# Side-chain swaps in a minibinder against an MTTase N-terminal domain

The target was the MTTase N-terminal domain of tRNA-2-methylthio-N(6)-dimethylallyladenosine synthase from Endomicrobium trichonymphae.

Target sequence: MNYLIETIGCQMNVCDSDMLVSIFSAYGASKANNLSEADVVILNTCSVRSQAEQKAFSYLGRVKEFKQKNPCIKIVVIGCMAERLGPNIKKRFSSVDLIIGAKDIGNAALKIMNLFRT

Starting binder sequence: PVEIRATLPDGKVITVYLDLERDKAIAIYDGEEYELEVRLENDEAKRSVKLKGGYTLYVYVSRRKDGYYNVFLVVLDKDPNLIALEIKRIPIN

Structure prediction before any mutation:
């Protein structure tokens, strides 16, 4: 499993990114260098009503278009924006496979790996 | 040296003594001792060791600009399932 993490628009707790990397590495997952190499794209967002949310929605639009040509890729949204706006994100971007709020961040890596188990 | 413990579902404990000044960690589990070289390259170190009973211990260390090391102990069984995760932040002197 090759993963791509995109962090947008916040002073995120770096610990969350390190946690994901540590668990993915333990499972033998590899960092992807770009969308074409990725099995899963993980958007880690800071949930603010600002330019950061606009950048996150723009990124989701680009990944949605990529997924139309590459339907096996999984799209995951995590973090504060996922916690606050999850239903709205899913409504606007039905191609998103998994939304994981900040309260559930400790389980994020496992939930993502489970997309690929069976 | 800093002590970090991961408790497994059966109640047994993996104890890791991390000495970043000597680039070394010693894990103790079920009466056995395991030595790991933990040298940071590009502000991180990733090391694993197979433990008795088919478990794998992963040690991940990240040096952060906020003045801390982030240390993760990740324990997988042979299936592999995540059976323990322990997190510690260590001040950089």
């Amino acid at each position: 499993m090759n993963y791509l993490i995109e962090t947008i628009g916040c002073q995120m707790n770096v610990c969350d990114s390190d946690m994901l990397v540590s668990i993915f590495s333990a499972y033998g997952a590899s960092k992807a260098n770009n969308l074409s190499e990725a099995d899963v794209v993980i958007l880690n967002t800071c949930s603010v009503r600002s330019q950061a949310e606009q950048k996150a929605f723009s990124y989701l639009g680009r990944v949605k278009e990529f997924k139309q040509k590459n339907p096996c890729i999984k799209i995951v949204v995590i973090g504060c924006m996922a916690e606050r706006l999850g239903p709205n994100i899913k409504k606007r971007f039905s191609s998103v496979d998994l939304i994981i709020g900040a309260k559930d961040i400790g389980n994020a890596a496992l939930k993502i790996m489970n997309l690929f188990r069976t | 040296p800093v002590e970090i413990r991961a408790t497994l579902p059966d109640g047994k404990v993996i104890t890791v003594y991390l000495d970043l000044e000597r680039d070394k960690a010693i894990a103790i589990y079920d009466g056995e001792e395991y030595e790991l070289e933990v040298r940071l390259e590009n502000d991180e170190a990733k090391r694993s060791v197979k433990l008795k009973g088919g478990y794998t211990l992963y040690v991940y260390v990240s040096r952060r600009k906020d003045g801390y090391y982030n240390v993760f102990l990740v324990v997988l069984d042979k299936d592999p399932n995540l059976i323990a995760l322990e997190i510690k932040r260590i001040p950089i002197n």

Both the structures and the binding effects described here are computed estimates that only experiments could confirm.

## 1. Y58F

The swap Y58F was expected to reduce affinity relative to the starting design. On binder strand 6, Tyr58 had rested against target Ala26 and hydrogen-bonded to its backbone. The variant could not be placed reliably, but phenylalanine lacks the hydroxyl, so losing that bond was the likely cost.

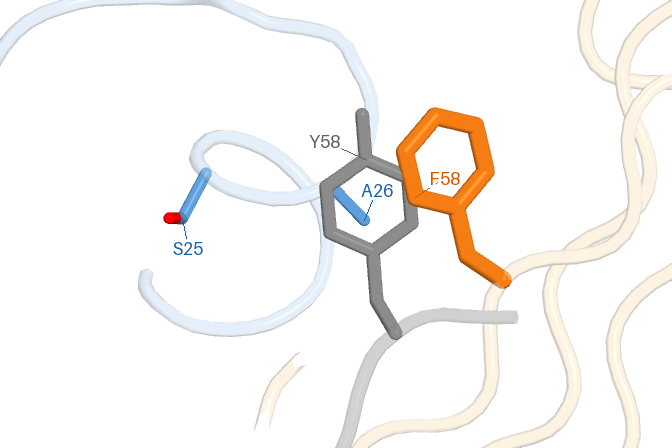
Y58F beside target Ser25 and Ala26, with the old side chain in gray, the new one in orange and target residues in blue. Each close-up shows one of several predicted models, with close polar atoms joined by dashes; the text counts only contacts that most of the models share.

## 2. L76F and L82W

Together, L76F and L82W lowered predicted affinity. Binder Leu76, on strand 7, had covered target Ala26 and Tyr27, while binder Leu82, in a loop, hydrogen-bonded to that tyrosine through its backbone. The larger rings may have crowded this spot, though the variant's binding geometry was uncertain.

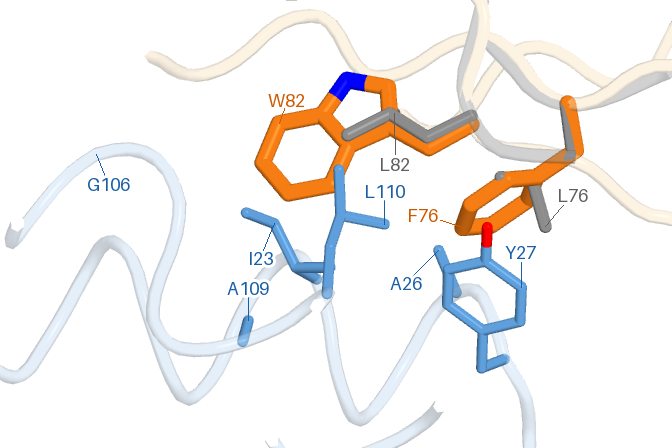
L76F and L82W overlaid on the parent's pose, near target Ile23, Ala26, Tyr27 and Leu110.

## 3. K46S and L85H

Reduced affinity was also expected from K46S with L85H. Binder Lys46, on strand 5, had only grazed target Ser25, whereas Leu85, on binder strand 8, lay against target Met19 and Ile23. No dependable pose emerged. A polar histidine on that hydrophobic patch seemed the likelier problem, although the swaps were not separated.

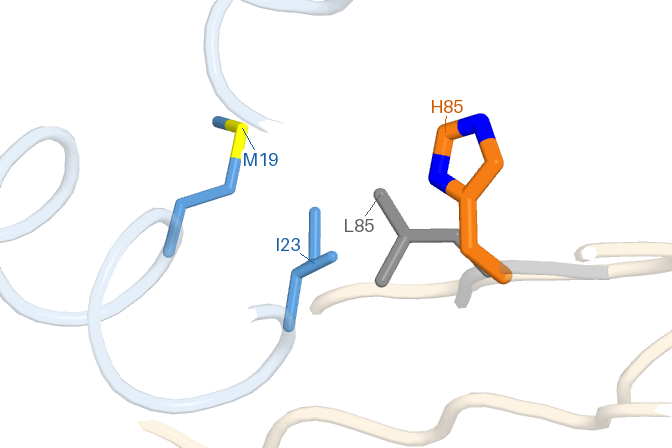
L85H superimposed on the parent's pose, with target Met19 and Ile23.

## 4. L82Y

On its own, L82Y was predicted to reduce affinity. Binder Leu82 had bonded to target Tyr27 through its main chain, which tyrosine could in principle also do. With no trustworthy model of the complex, I could only suspect that the side chain influenced how the loop sat.

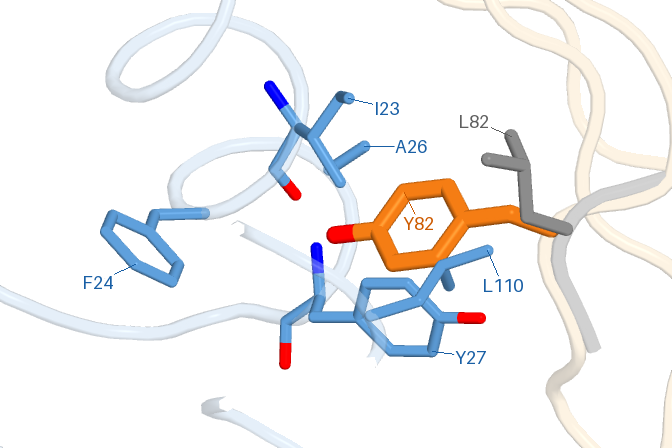
L82Y laid onto the parent's pose, among target Ile23, Phe24, Tyr27 and Leu110.

## 5. L76P

Expected affinity fell with L76P. The binder's leucine had supplied a nonpolar surface for target Ala26 and Tyr27, and where the proline would sit was unclear. Proline has less reach and no backbone amide hydrogen, so it may have disturbed both the packing and the strand.

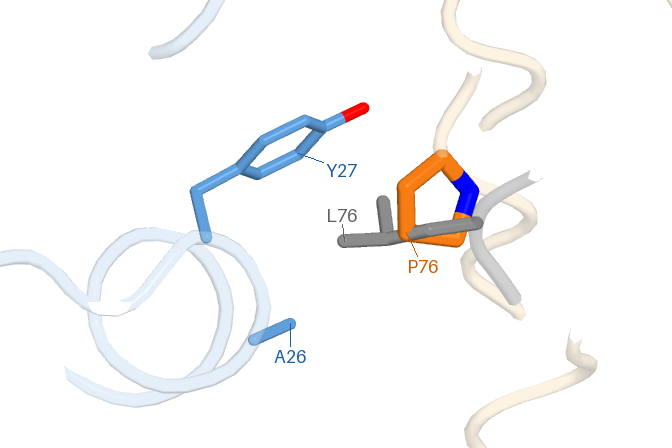
L76P next to target Ala26 and Tyr27.

## 6. L82I and I87L

The conservative pair L82I and I87L was expected to reduce affinity. Binder Leu82 had made its backbone bond to target Tyr27, and Ile87, on binder strand 8, had just brushed target Cys15 and Met19. Only side-chain branching changed, and without a reliable pose the contacts did not explain the loss.

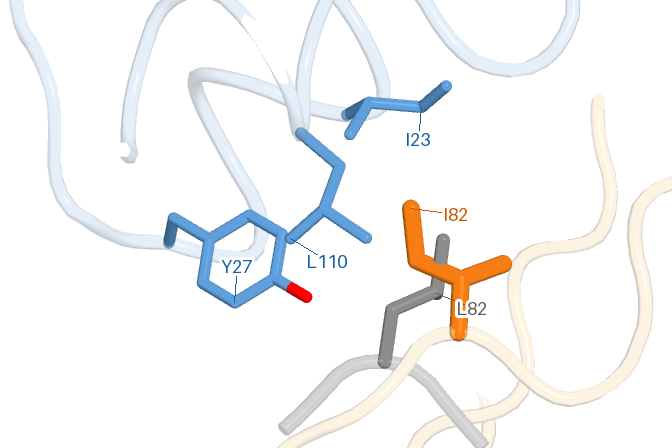
L82I with target Ile23, Tyr27 and Leu110.

## 7. K46F and L82W

Combining K46F with L82W reduced predicted affinity, so the starting design remained the parent sequence. Binder Lys46 had little contact with target Ser25 to lose, while binder Leu82 tied its loop to target Tyr27. The new arrangement was uncertain, but the result resembled those of earlier Leu82 replacements and did not isolate either swap.

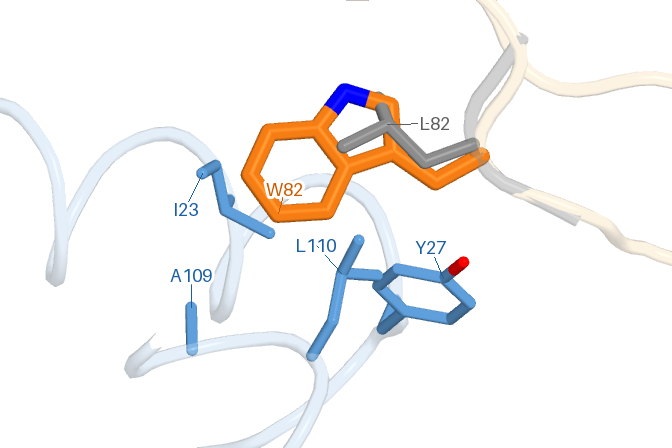
L82W overlaid on the parent's pose, near target Ile23, Tyr27, Ala109 and Leu110.

## 8. S62R and P80K

The variant carrying S62R and P80K was expected to enhance affinity and became the parent sequence. On binder strand 6, Ser62 had hydrogen-bonded to target Asp18, and Arg62 instead lay against it. In the binder's loop, Pro80's packing against target Tyr27 gave way to a backbone hydrogen bond from Lys80. Positive charge near the aspartate, the new loop bond, or both could have helped.

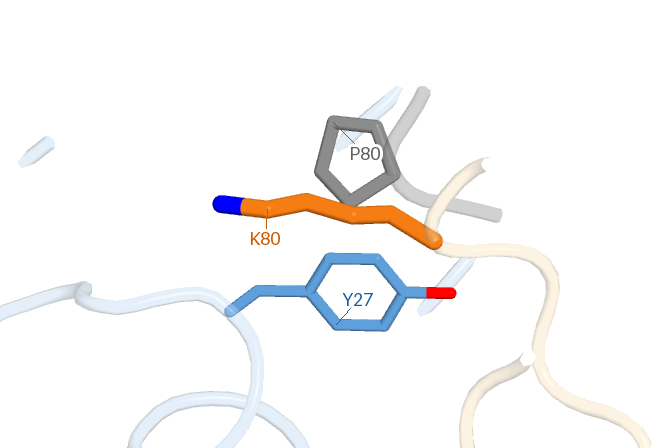
P80K beside target Tyr27.

## 9. Y60E

Against the new parent sequence, Y60E was expected to reduce affinity sharply. Tyr60, on binder strand 6, had lain across Val21 and Ser22 of the target helix. The variant had no well-defined pose, but glutamate removed a broad aromatic surface and may have brought a repelling charge near target Asp18.

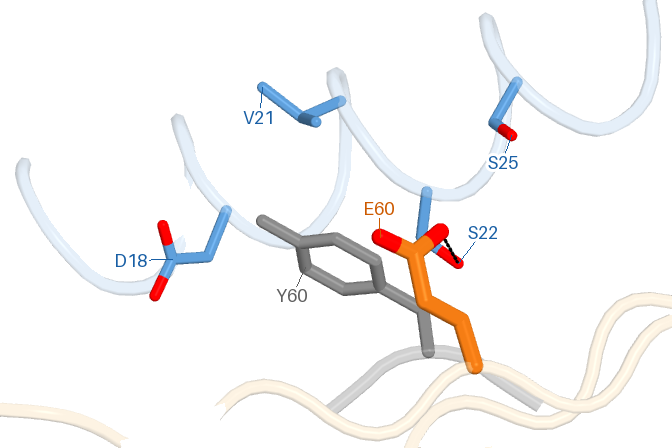
Y60E facing target Asp18, Val21, Ser22 and Ser25.

## 10. Y60W and I87L

A large drop in predicted affinity followed Y60W with I87L. In the parent sequence, Tyr60 contacted target Val21 and Ser22, and Ile87 leaned on target Met19. Tryptophan may have been too bulky against the helix, but the complex could not be modelled with confidence, and I87L may have shared the blame.

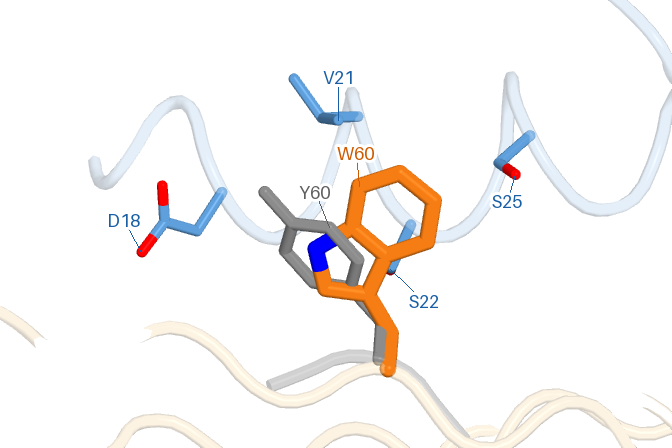
Y60W alongside target Asp18, Val21, Ser22 and Ser25.

## 11. L76W

The single swap L76W was expected to reduce affinity greatly. Binder Leu76 had fitted against target Ala26 and Tyr27, whereas tryptophan found no convincing placement. Since the smaller proline had also fared poorly, the site appeared to favor leucine's particular size and shape.

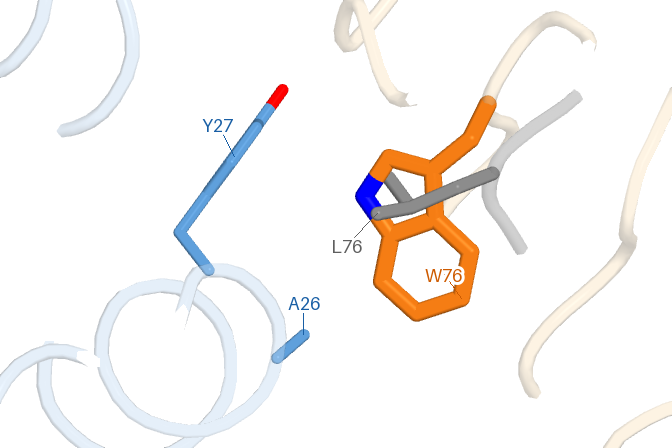
L76W near target Ala26 and Tyr27.

## 12. K46F

Made alone, K46F enhanced predicted affinity and was carried forward. Where the binder's lysine had skimmed target Ser25, phenylalanine settled against both Ser25 and Ala26, plausibly burying more of the target helix. This suggested that L82W had been the liability in variant 7, masking a useful swap.

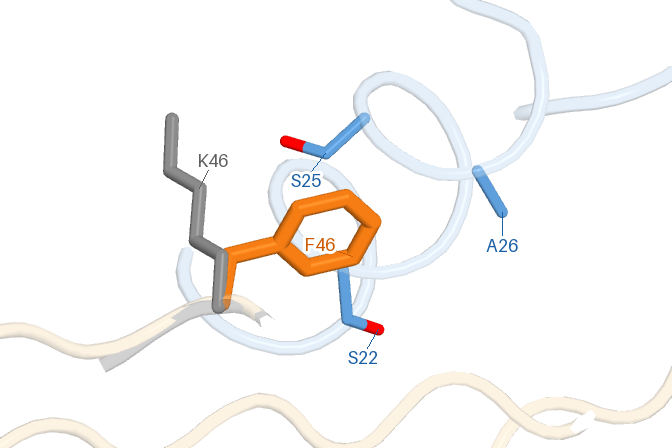
K46F with target Ser22, Ser25 and Ala26.

## 13. R64K

With R64K, expected affinity was essentially unchanged, and the parent sequence kept arginine. Both side chains reached from binder strand 6 to form a salt bridge with target Asp18, although the packing shifted from target Val14 to Asn13. Elsewhere, binder Tyr58 gained a hydrogen bond to the backbone of target Ala26, and binder Leu85 lost touch with target Ile23. Keeping the positive charge seemed sufficient here.

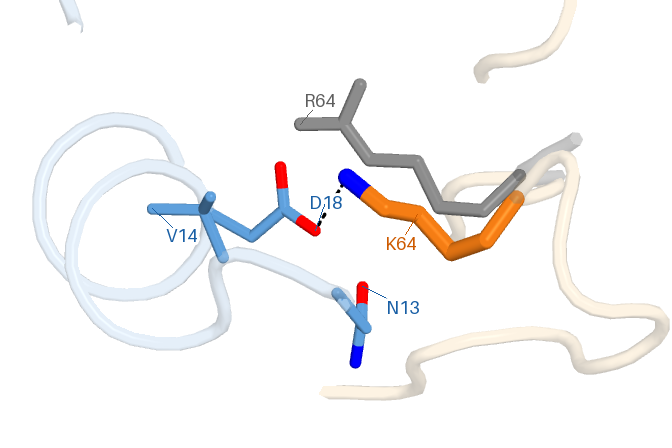
R64K among target Asn13, Val14 and Asp18.

## 14. D66L and I87R

D66L and I87R together were expected to enhance affinity substantially, and both entered the parent sequence. In a binder loop, Leu66 packed against target Gln11, which Asp66 had scarcely reached. Binder Arg87 replaced isoleucine's marginal contact with target Cys15 and Met19 by a salt bridge to Asp16.

Other binder residues also gained: Arg62 formed a salt bridge with target Asp18, Tyr68 hydrogen-bonded to target Gln11, and Phe72 met target Cys15. Removing a negative charge and adding a positive one probably suited this acidic stretch, though neither swap could be credited alone.

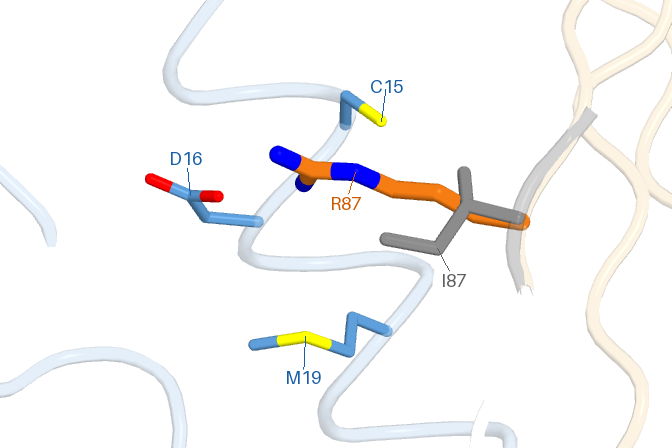
I87R beside target Cys15, Asp16 and Met19.

## 15. F46L and K80P

Predicted affinity held about level with F46L and K80P, and neither was retained. Binder Leu46 kept phenylalanine's contact with target Ser25 but not with Ala26. Binder Pro80 preserved the backbone bond to target Tyr27 and added packing against it, so that bond did not require lysine. A small loss and a small gain may have cancelled.

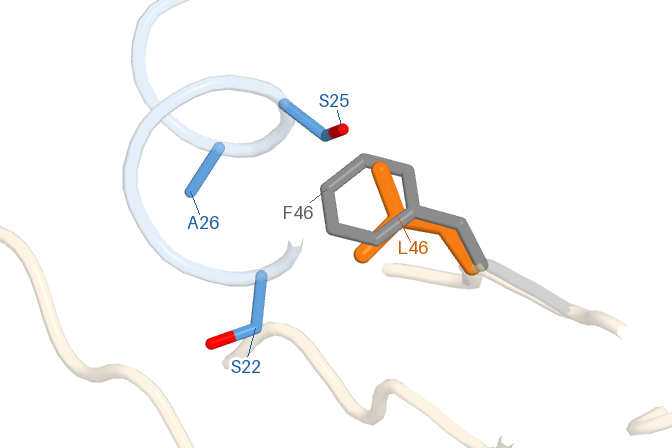
F46L near target Ser22, Ser25 and Ala26.

## 16. Y68L and F72H

The swaps Y68L and F72H, both on binder strand 7, were expected to reduce affinity. Leu68 lost tyrosine's hydrogen bond and most of its contact with target Gln11, and binder Leu66 also came away from that residue. His72 still met target Asp18, Met19 and Ser22, but no longer Cys15. Thinner coverage of this end of the helix apparently outweighed a new contact between binder Val74 and target Ile23.

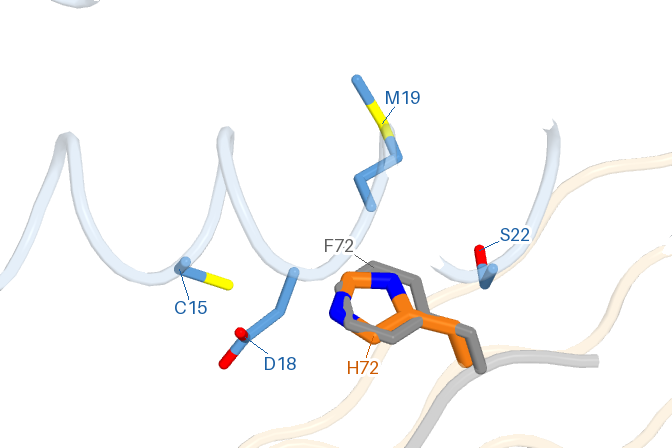
F72H with target Cys15, Asp18, Met19 and Ser22.

## 17. R64N and L76M

Pairing R64N with L76M lowered expected affinity. Short and neutral, binder Asn64 made no lasting contact, giving up arginine's salt bridge to target Asp18 and its packing against Val14. Binder Met76 still covered target Ala26 and Tyr27, yet the backbone bonds from binder Lys80 and Leu82 to that tyrosine disappeared, as did binder Phe72's contact with target Cys15. Either swap could have contributed.

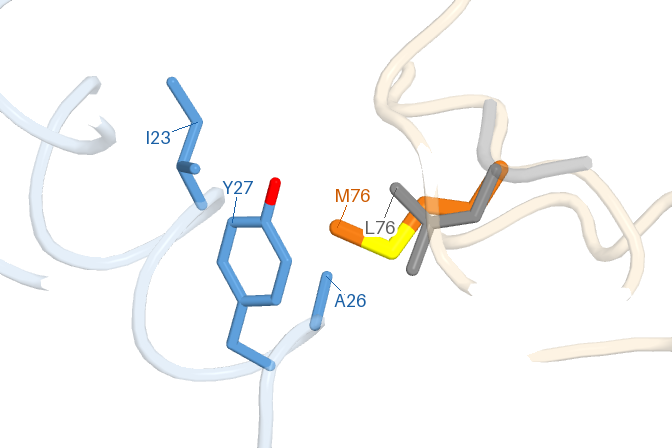
L76M beside target Ile23, Ala26 and Tyr27.

## 18. Y60F and L76F

For Y60F with L76F, the predicted reduction in affinity was large. Both binder positions kept their partners: target Asp18, Val21 and Ser22 for Phe60, and target Ala26 and Tyr27 for Phe76. The losses lay elsewhere in the binder, in Arg62's salt bridge to target Asp18, Val74's packing against target Ala26 and Lys80's backbone bond to target Tyr27. The binder may have shifted to accommodate the changed side chains.

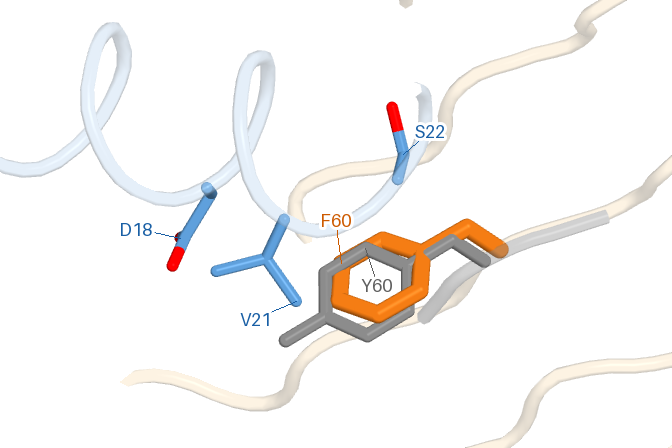
Y60F facing target Asp18, Val21 and Ser22.

## 19. F46I and F72D

F46I combined with F72D was expected to reduce affinity. Binder Ile46 lost phenylalanine's hold on target Ser25 and Ala26. Binder Asp72 stayed against target Met19 and Ser22, hydrogen-bonding to the serine, but left Cys15 and Asp18, perhaps repelled by the latter.

Binder Tyr60 moved off target Asp18 and Val21 onto Ser25, bonding to the backbones of Ser22 and Ala26, while binder Glu44 lost its salt bridge to target Lys31. The added hydrogen bonds apparently did not repay these losses.

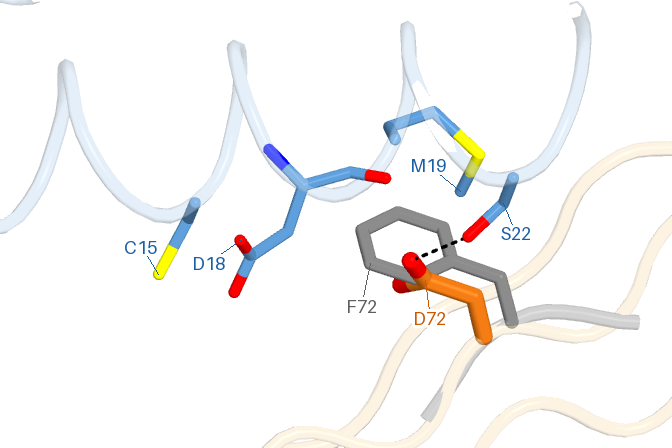
F72D among target Cys15, Asp18, Met19 and Ser22.

## The final design and what the target favored

Variant 14 was the best overall, carrying K46F, S62R, D66L, P80K and I87R. Its interface was modelled with confidence, and its expected affinity was far above that of the starting design.

Final binder sequence: PVEIRATLPDGKVITVYLDLERDKAIAIYDGEEYELEVRLENDEAFRSVKLKGGYTLYVYVRRRKLGYYNVFLVVLDKDKNLIALERKRIPIN

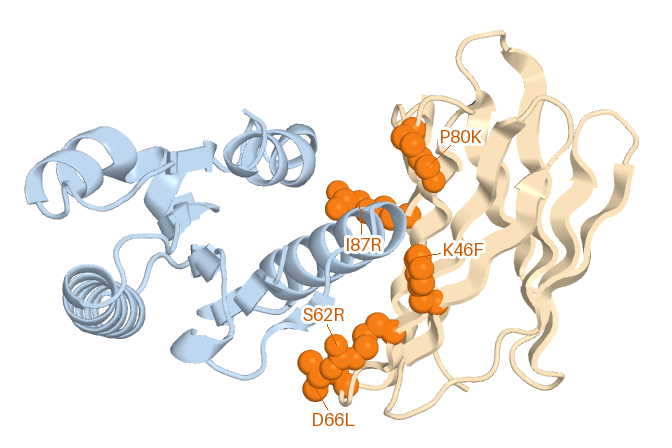
The whole final complex, with the target in pale blue, the binder in pale orange and side chains that differ from the start as orange spheres.

The predictions favored a binder sheet that presented positive charge to the acidic part of the target helix. Binder Arg87 paired with target Asp16, while binder Arg62 and Arg64 paired with target Asp18, supported by a hydrogen bond from binder Asn70. Lysine served about as well at position 64. Nearby, the binder's nonpolar Leu66 and hydrogen-bonding Tyr68 held target Gln11.

Along the rest of the helix, the models preferred aromatic and aliphatic binder side chains: Phe72 over target Cys15 and Met19, Tyr60 over target Val21 and Ser22, Leu85 over target Met19 and Ile23, and Phe46, Val74 and Leu76 around target Ala26. Binder Tyr58 did better with its hydroxyl. The binder's loop backbone at positions 80 and 82 secured target Tyr27, and binder Glu44 paired with target Lys31.

The predictions argued most directly against glutamate at binder position 60, proline or tryptophan at 76, and tyrosine at 82. Paired swaps also cautioned, less conclusively, against polar residues at 72 and 85 and a short neutral one at 64. Every variant that replaced binder Tyr60, Leu76 or Leu82 was expected to reduce affinity, even when the chemistry changed very little.